Minibinder variants against a BFN domain-containing protein from Nitrospirota

Target sequence: MWVQMYVNTILFDSRNSSYIVVLRDESGKKILPIWIGAAEGNSIALAMSNVKPARPLTHDLITGIFDRLEVEVSRVVVSDLIESTFYASLYLLHNNKEFHIDSRPSDAIAVAIRTGAPIFVEEEVLAKQDSSTIDSWMKNLGEGGSSGGGGPEYNA

Starting minibinder: MEIEERFEFDGDTVTVTIPKDDRRALARIAVAIAERFWDRGINNVDINIDEEVGDDGEPRYRIRAVRR

Modelled complex:
Amino acid sequence: MWVQMYVNTILFDSRNSSYIVVLRDESGKKILPIWIGAAEGNSIALAMSNVKPARPLTHDLITGIFDRLEVEVSRVVVSDLIESTFYASLYLLHNNKEFHIDSRPSDAIAVAIRTGAPIFVEEEVLAKQDSSTIDSWMKNLGEGGSSGGGGPEYNA
Amino acid sequence: MEIEERFEFDGDTVTVTIPKDDRRALARIAVAIAERFWDRGINNVDINIDEEVGDDGEPRYRIRAVRR
């Protein structure tokens, strides 16, 4: 079963050049922090602020391709958490047929913000607790994880 | 007390200091920072996490968060 969630806040950690995207449902009771890499997090932050960079980012290119080919992004789903890796899917409509593409949550969220598509999270992902996400973040702060430079391994 | 809960607001700046060995507190504070800024209508936040030594000689994290 899917829970619709919204990007609540994006936190930028300048020390590690990494981001945390905090998703929250409408009631505010379900919260999912996702640690993401610098490029994807910057892309999300710029889209949230309606800032248009001088050159298109990768996600601007992706949405431009969808627009050029008349592909609609109908929704994004964060579908699974397996061995500390989040999985997501982009749901697409083209010629009245539905398709889905495997994606990192960071990329899926970046596309969703740009297209206005709703973001969903499987209840099973929320039920697995955020201990894996917390552990990844802890590894990248100051102790063992800061040497990772680009933040924790998030996806793929 | 696992967290030194001292949220100091100075305009759009929030500062929190926590013991370095309290890793669960660090994760909880990041979420708390996000929620506090959200309550003020702010959804894009810079955080800076520095290591310091407290007055008692114990290592601590200083987390400074500001509107971006």
């Amino acid at each position: 079963m899917w829970v619709q969630m919204y990007v609540n806040t994006i936190l930028f950690d300048s020390r590690n050049s990494s981001y945390i995207v905090v998703l929250r449902d409408e009631s505010g009771k379900k919260i999912l922090p996702i640690w993401i890499g610098a490029a994807e997090g910057n892309s999300i932050a710029l889209a949230m602020s309606n800032v248009k960079p001088a050159r298109p980012l990768t996600h601007d290119l992706i949405t431009g391709i969808f627009d050029r080919l008349e592909v609609e992004v109908s929704r994004v789903v964060v579908s699974d958490l397996i061995e500390s890796t989040f999985y997501a899917s982009l749901y697409l409509l083209h010629n009245n047929k539905e398709f889905h593409i495997d994606s990192r949550p960071s990329d899926a969220i970046a596309v969703a913000i740009r297209t206005g598509a709703p973001i969903f999270v499987e209840e099973e992902v929320l039920a697995k607790q955020d201990s894996s996400t917390i552990d990844s973040w802890m590894k990248n702060l100051g102790e063992g994880g800061s040497s990772g430079g680009g933040g924790p391994e998030y996806n793929a | 007390m696992e967290i030194e809960e001292r949220f100091e607001f100075d305009g759009d700046t929030v500062t929190v200091t926590i013991p370095k060995d309290d890793r669960r507190a660090l994760a909880r504070i990041a979420v708390a920072i996000a929620e506090r800024f959200w309550d003020r209508g702010i959804n894009n936040v810079d955080i800076n996490i520095d290591e310091e030594v407290g007055d008692d000689g114990e290592p601590r994290y200083r987390i400074r968060a500001v509107r971006r």

All structures and binding effects here are inferred by computation, and none has been observed experimentally.

Binder N44 lies in the third strand of the starting design, which has no reliable modelled placement on the target. Does N44Q increase, decrease or leave unchanged the predicted binding?

Prediction: Increased, making this variant the current lead. Q44 rests against target I10 and A45 and hydrogen-bonds to the A45 backbone and S49. The extra methylene probably brings the amide within reach of these partners.

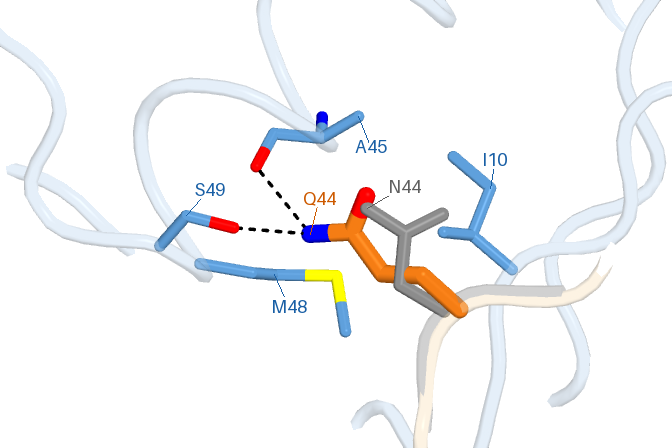
N44Q beside target I10, A45 and S49, with the old side chain gray, the new one orange and target residues blue. In every panel, a dashed line is a polar contact in that particular model; a bond that most other predictions lack is treated as absent in the text.

Binder Q44 now touches target I10, A45 and S49. Is Q44D a replacement I'd regret ordering?

Prediction: Probably; binding gets worse, and the binder loses its defined position. Aspartate is shorter and cannot donate a side-chain hydrogen bond to a backbone carbonyl, which may explain why.

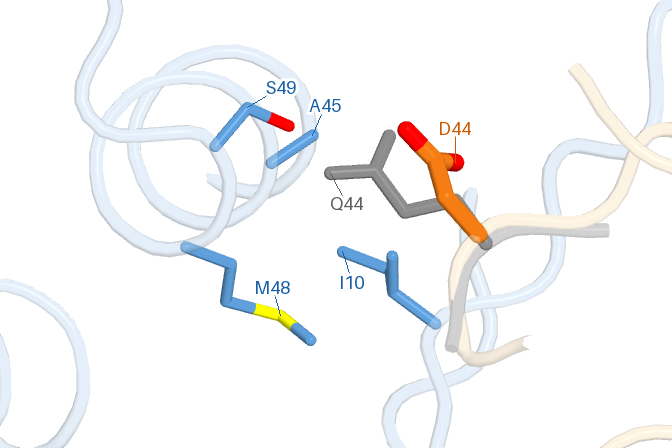
Q44D near target I10, A45 and S49.

Binder A27, in the first helix, touches target I134. Should I expect A27I to bind better or worse than the current lead?

Prediction: Neither; it is about the same. Isoleucine also reaches target T133, while binder I47 picks up target L11 and binder Y61 picks up M138. These additions bring no clear benefit, and alanine stays.

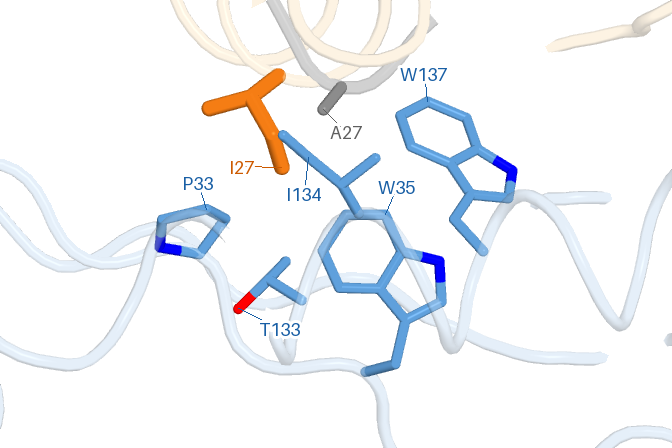
A27I near target T133 and I134.

In the first helix, binder A34 nestles against target T9 and V22, its backbone hydrogen-bonding to T9. Binder loop residue N43 pairs backbones with target I10 and touches M48, while binder Q44 meets I10, A45 and S49. Do A34Y, N43F and Q44I together strengthen predicted binding?

Prediction: No, binding gets weaker, with no dependable placement. Crowding by the aromatic rings or loss of the glutamine's hydrogen bonds could be responsible, but no single replacement can be blamed.

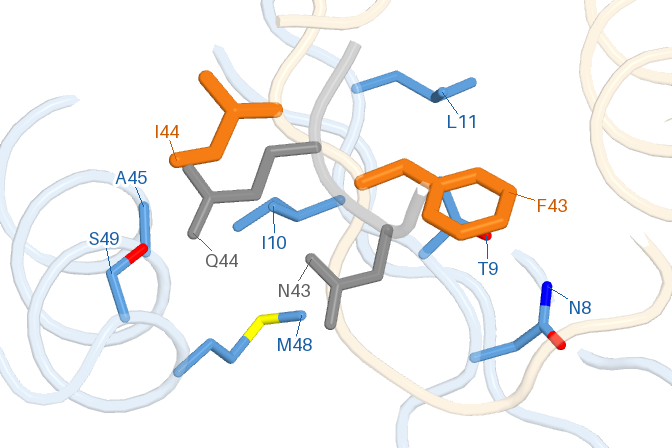
N43F and Q44I laid onto the earlier design's pose, near target I10, A45, M48 and S49.

Binder I47, in the third strand, pairs backbones with target F12 and touches D13. Would I47L bind any differently from the current lead in the model?

Prediction: Yes, more strongly, and it becomes the current lead. Leucine contacts target L11, F12 and W137, keeps the F12 pairing and adds backbone hydrogen bonds with S14. Branching farther from the backbone may let it fit this hydrophobic patch while the strands pair more fully.

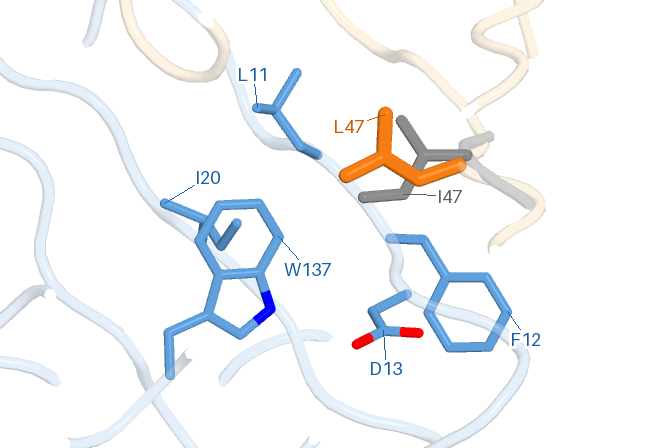
I47L among target L11, F12, D13 and W137.

Binder W38, in the first helix, leans on target N8. How would you classify the predicted effect of W38A on binding?

Prediction: Unchanged. Alanine only grazes target N8 and T9, so the large ring seems to contribute little. The current lead keeps tryptophan.

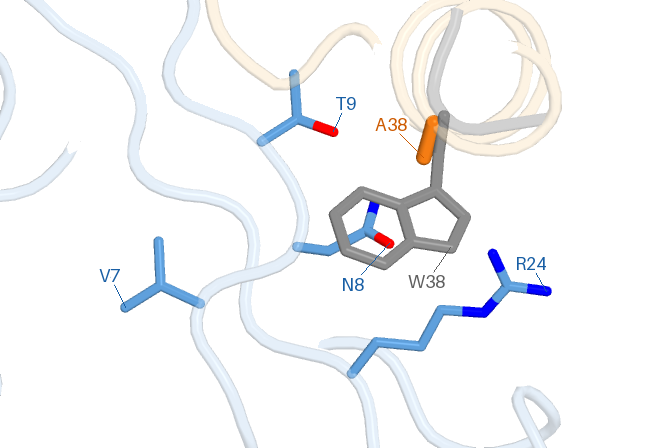
W38A near target N8 and T9.

Binder N48, in the third strand, just brushes target S14. Would I regret ordering N48D?

Prediction: Not really; binding is unchanged, though the replacement is not kept. Aspartate's contact with S14 is equally faint, which may be why the added charge matters little.

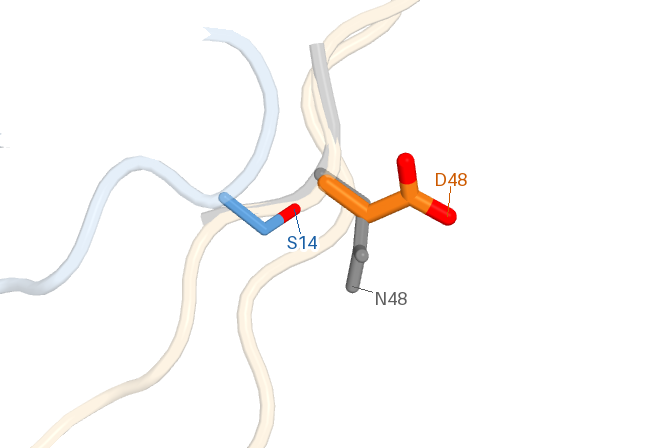
N48D beside target S14.

Binder A27 still touches target I134. If I order A27V, should I expect better or worse binding than the current lead's?

Prediction: Neither, so alanine remains. Valine touches the same I134. As with isoleucine, there appears to be room for a larger hydrophobic group but little reward.

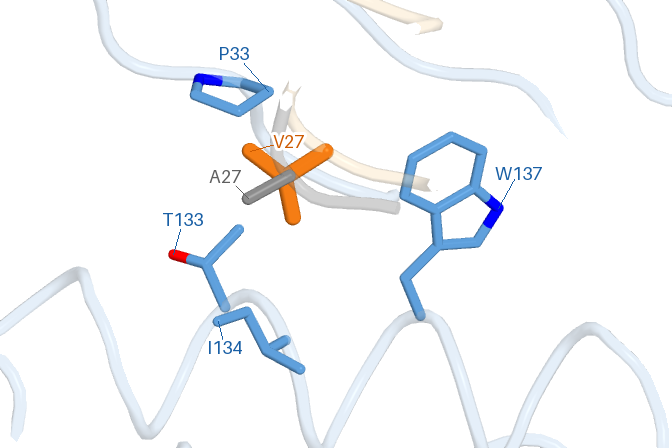
A27V near target I134.

Binder A34 sits against target T9 and V22 and makes a backbone hydrogen bond to T9. Does A34E strengthen predicted binding?

Prediction: No, binding gets much weaker, and the model cannot settle on a placement. Glutamate probably forces both bulk and charge into a spot where the helix lies close to the target's sheet.

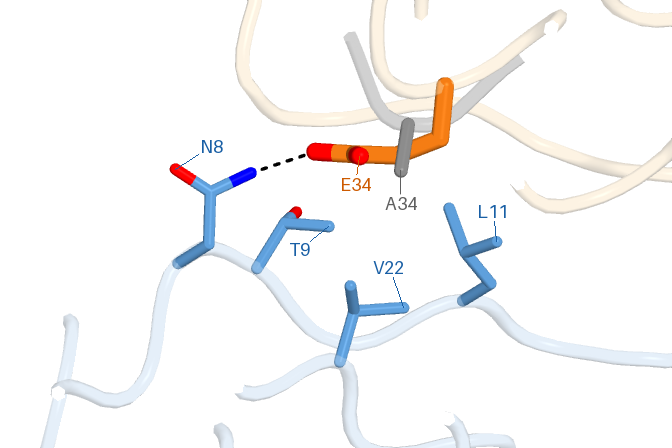
A34E against target T9 and V22.

Binder E51, in the third strand, forms a salt bridge with target R15. Would E51D make any difference to predicted binding?

Prediction: Yes, it binds more strongly and becomes the current lead. Aspartate forms the same salt bridge, so the contacts do not explain the gain. A shorter, less flexible side chain might be easier to hold in place.

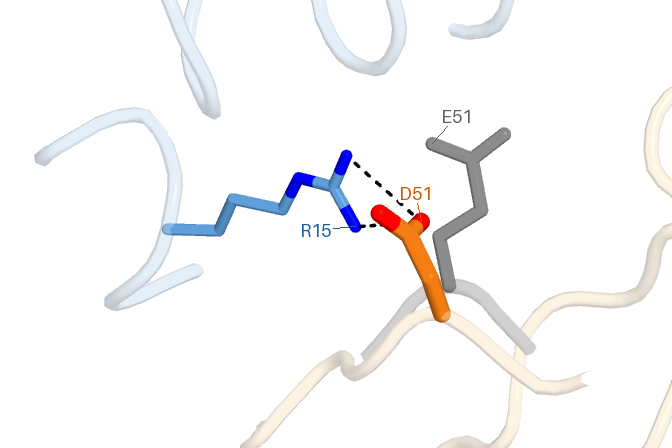
E51D beside target R15.

Binder A34 retains its contacts with target T9 and V22. Is predicted binding increased, decreased or unchanged with A34T?

Prediction: Decreased, by a large margin. Threonine only skims target N8, T9, L11 and V22, and the backbone bond to T9 disappears. Binder Y61 gains hydrogen bonds to the backbones of target L141 and G142, without making up the loss. Even a small branched side chain seems to hold the helix away.

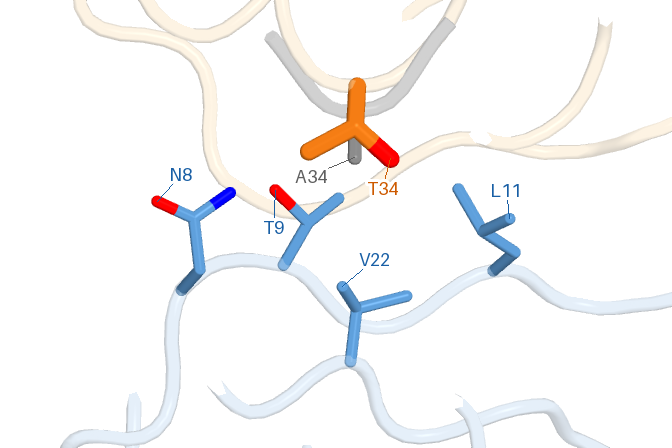
A34T among target N8, T9, L11 and V22.

Binder L26, in the first helix, lies against target W137, M138 and L141. Is L26P something I'd regret ordering?

Prediction: Not really; binding is unchanged, and leucine stays. Proline keeps only M138, and binder A27 loses target I134. However, binder V31 gains target P33 and binder E35 gains target I31, which may compensate.

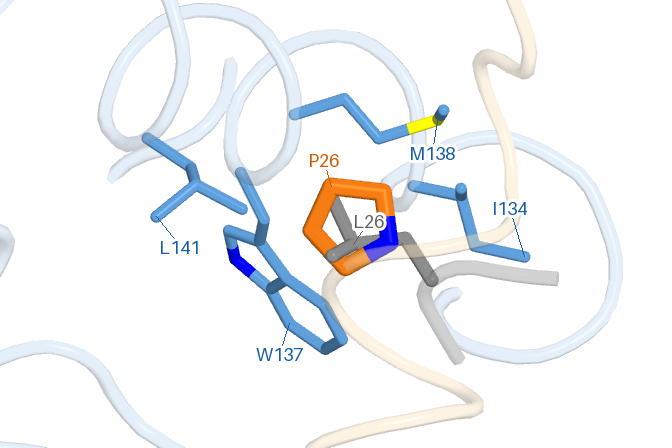
L26P near target W137, M138 and L141.

Binder R23, early in the first helix, touches target I134 and M138 and forms a salt bridge with D135. Binder A27 meets target I134, and binder W38 meets N8. Is a variant with R23P, A27V and W38F expected to bind better or worse than the current lead?

Prediction: Neither, and none is adopted. Proline keeps I134 and M138 without the salt bridge, valine adds T133, and phenylalanine still meets N8. Binder R24 gains target I134, while binder L26, L47 and I49 lose target M138, F12 and L141, respectively. The salt bridge looks dispensable in this combination, though opposing effects could cancel.

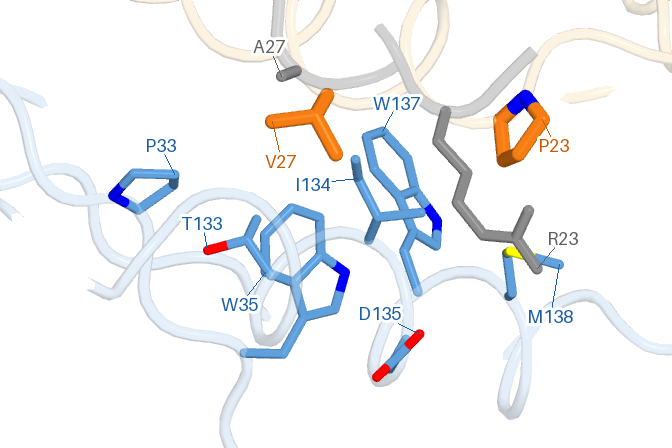
R23P and A27V near target T133, I134, D135 and M138.

Binder V31, midway along the first helix, touches the target's I31. Does V31I strengthen predicted binding?

Prediction: No, binding stays about the same, and valine remains. Isoleucine adds target P33, and binder E35 now meets target I31. The extra methyl group seems to fit without being needed.

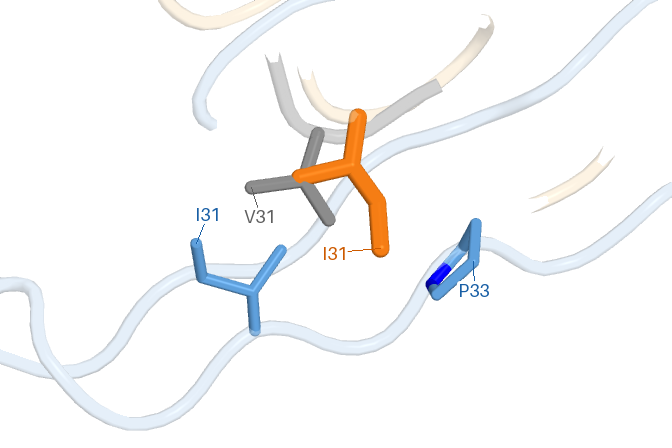
Binder replacement V31I beside target I31 and P33.

Binder A34 fits against target T9 and V22. Would A34L bind any differently from the current lead in the model?

Prediction: Yes, far more weakly, with no trustworthy placement. Since hydrophobic leucine fares badly alongside glutamate and threonine, size is the likeliest shared problem.

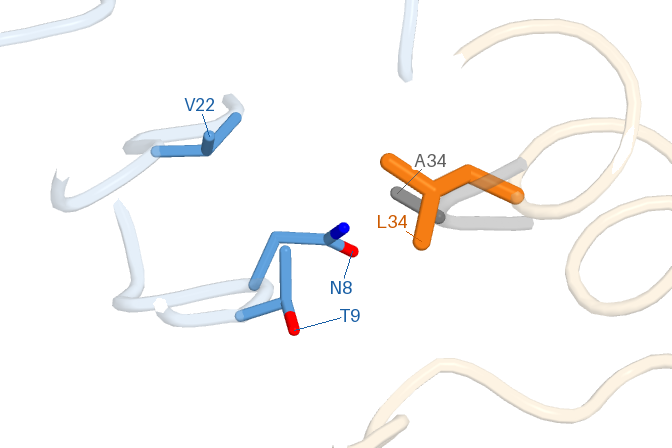
A34L against target T9 and V22.

Binder Q44 touches target I10 and A45 and hydrogen-bonds to the A45 backbone and S49. How would you classify the predicted effect of Q44K?

Prediction: Binding is decreased. Lysine keeps I10 and the S49 bond but loses both interactions with A45. Taken with asparagine and aspartate, this suggests that the site favors a neutral amide at glutamine's length.

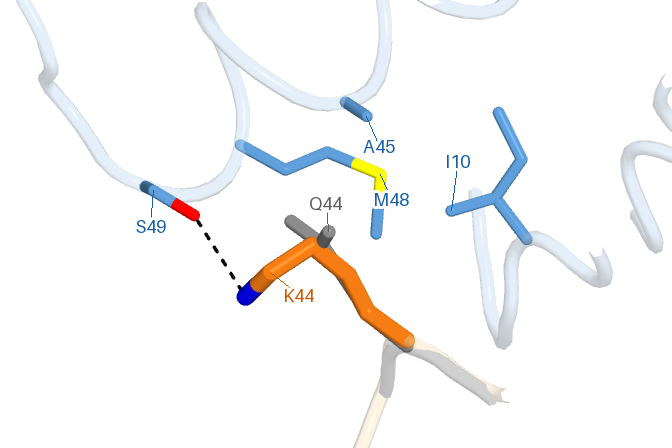
Q44K near target I10, A45 and S49.

Binder L47 touches target L11 and F12 and makes backbone hydrogen bonds with F12 and S14. Would I regret ordering L47H?

Prediction: Probably; binding gets much worse, and the placement becomes uncertain. A flat, polar ring likely suits this hydrophobic patch poorly. Isoleucine also trailed leucine, so shape appears to matter too.

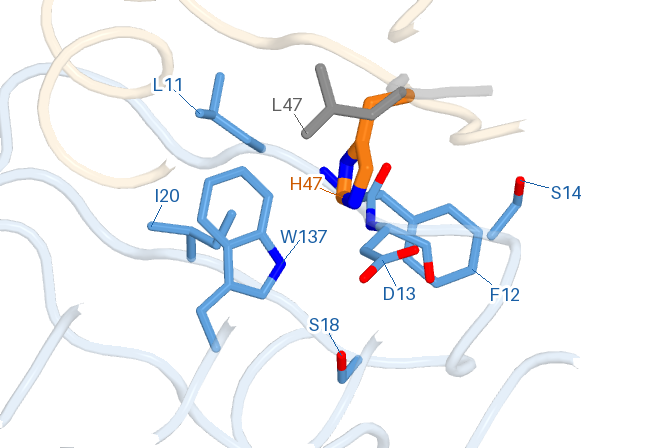
L47H laid onto the earlier design's pose, near target L11, F12 and S14.

In the first helix, binder A25 has no consistent target contact and binder A27 touches target I134. In the third strand, binder D50 grazes target R15. Should I expect A25L, A27V and D50E together to bind better or worse than the current lead?

Prediction: Better, and all three enter the current lead. L25 still lacks a consistent contact, V27 touches I134 and E50 grazes R15, while binder L47 stops leaning on target F12. These contacts do not account for the gain. A27V alone made no difference earlier, and neither of the other replacements is tested alone.

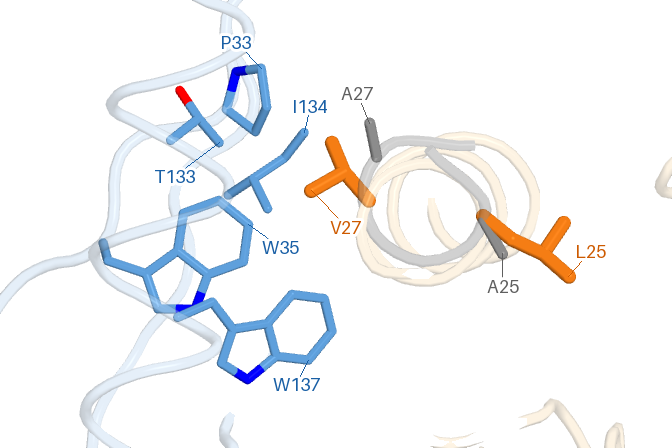
A27V and A25L, shown with target P33, T133, I134 and W137.

Binder L26 now rests on target W137 and M138. Does L26P strengthen predicted binding in this background?

Prediction: No, binding gets weaker, so leucine stays. Proline has no lasting target contact, and binder A34 loses its backbone bond to target T9, although binder V27 gains target P33 and binder L47 regains F12. The same replacement was tolerated when it still touched M138, so its cost seems to depend on how the surrounding residues seat the helix.

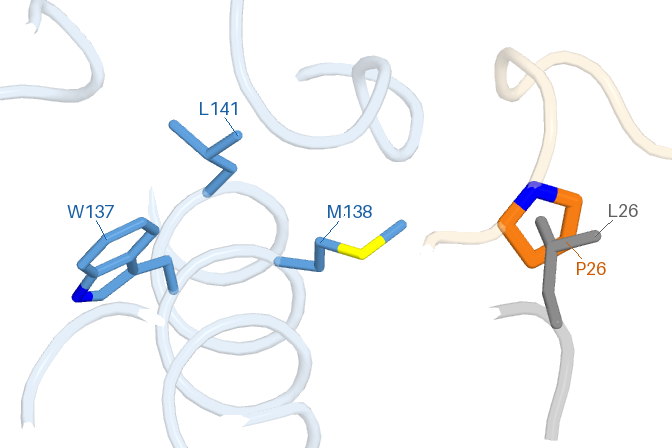
L26P near target W137, M138 and L141.

The best design overall carries A25L, A27V, N44Q, I47L, D50E and E51D. It has a confidently modelled interface and is predicted to bind far better than the start.

Final sequence: MEIEERFEFDGDTVTVTIPKDDRRLLVRIAVAIAERFWDRGINQVDLNIEDEVGDDGEPRYRIRAVRR

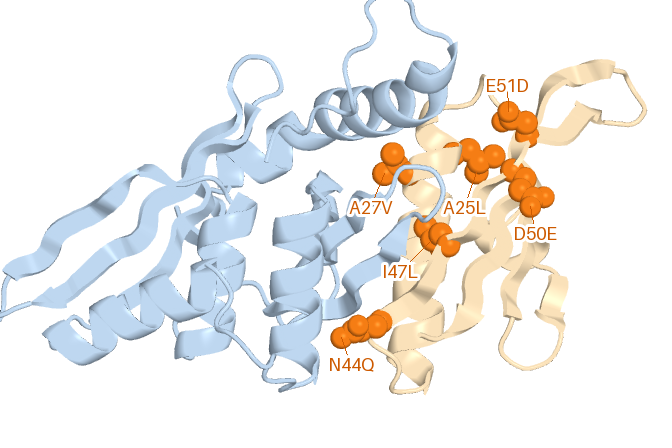
The final complex, with the target pale blue, the binder pale orange and side chains that differ from the start as orange spheres.

What does this target want from a binder? The predictions favor a strand that pairs with target I10, F12 and S14 through the backbones of binder N43, V45 and L47. Along it, they favor glutamine at 44 to bond with target A45 and S49, leucine at 47 against target L11, and aspartate at 51 facing target R15.

They also favor a helix that seats a small alanine at 34 against target T9, L11 and V22. Binder R23, L26, V27 and A30 cover the hydrophobic surface of target I134, W137 and M138, with binder I49 and Y61 meeting L141. Binder positions 27, 31, 38 and 48 tolerate the replacements tried.

The predictions argue against anything larger than alanine at 34, a shorter or charged side chain at 44, histidine at 47 and, depending on the background, proline at 26.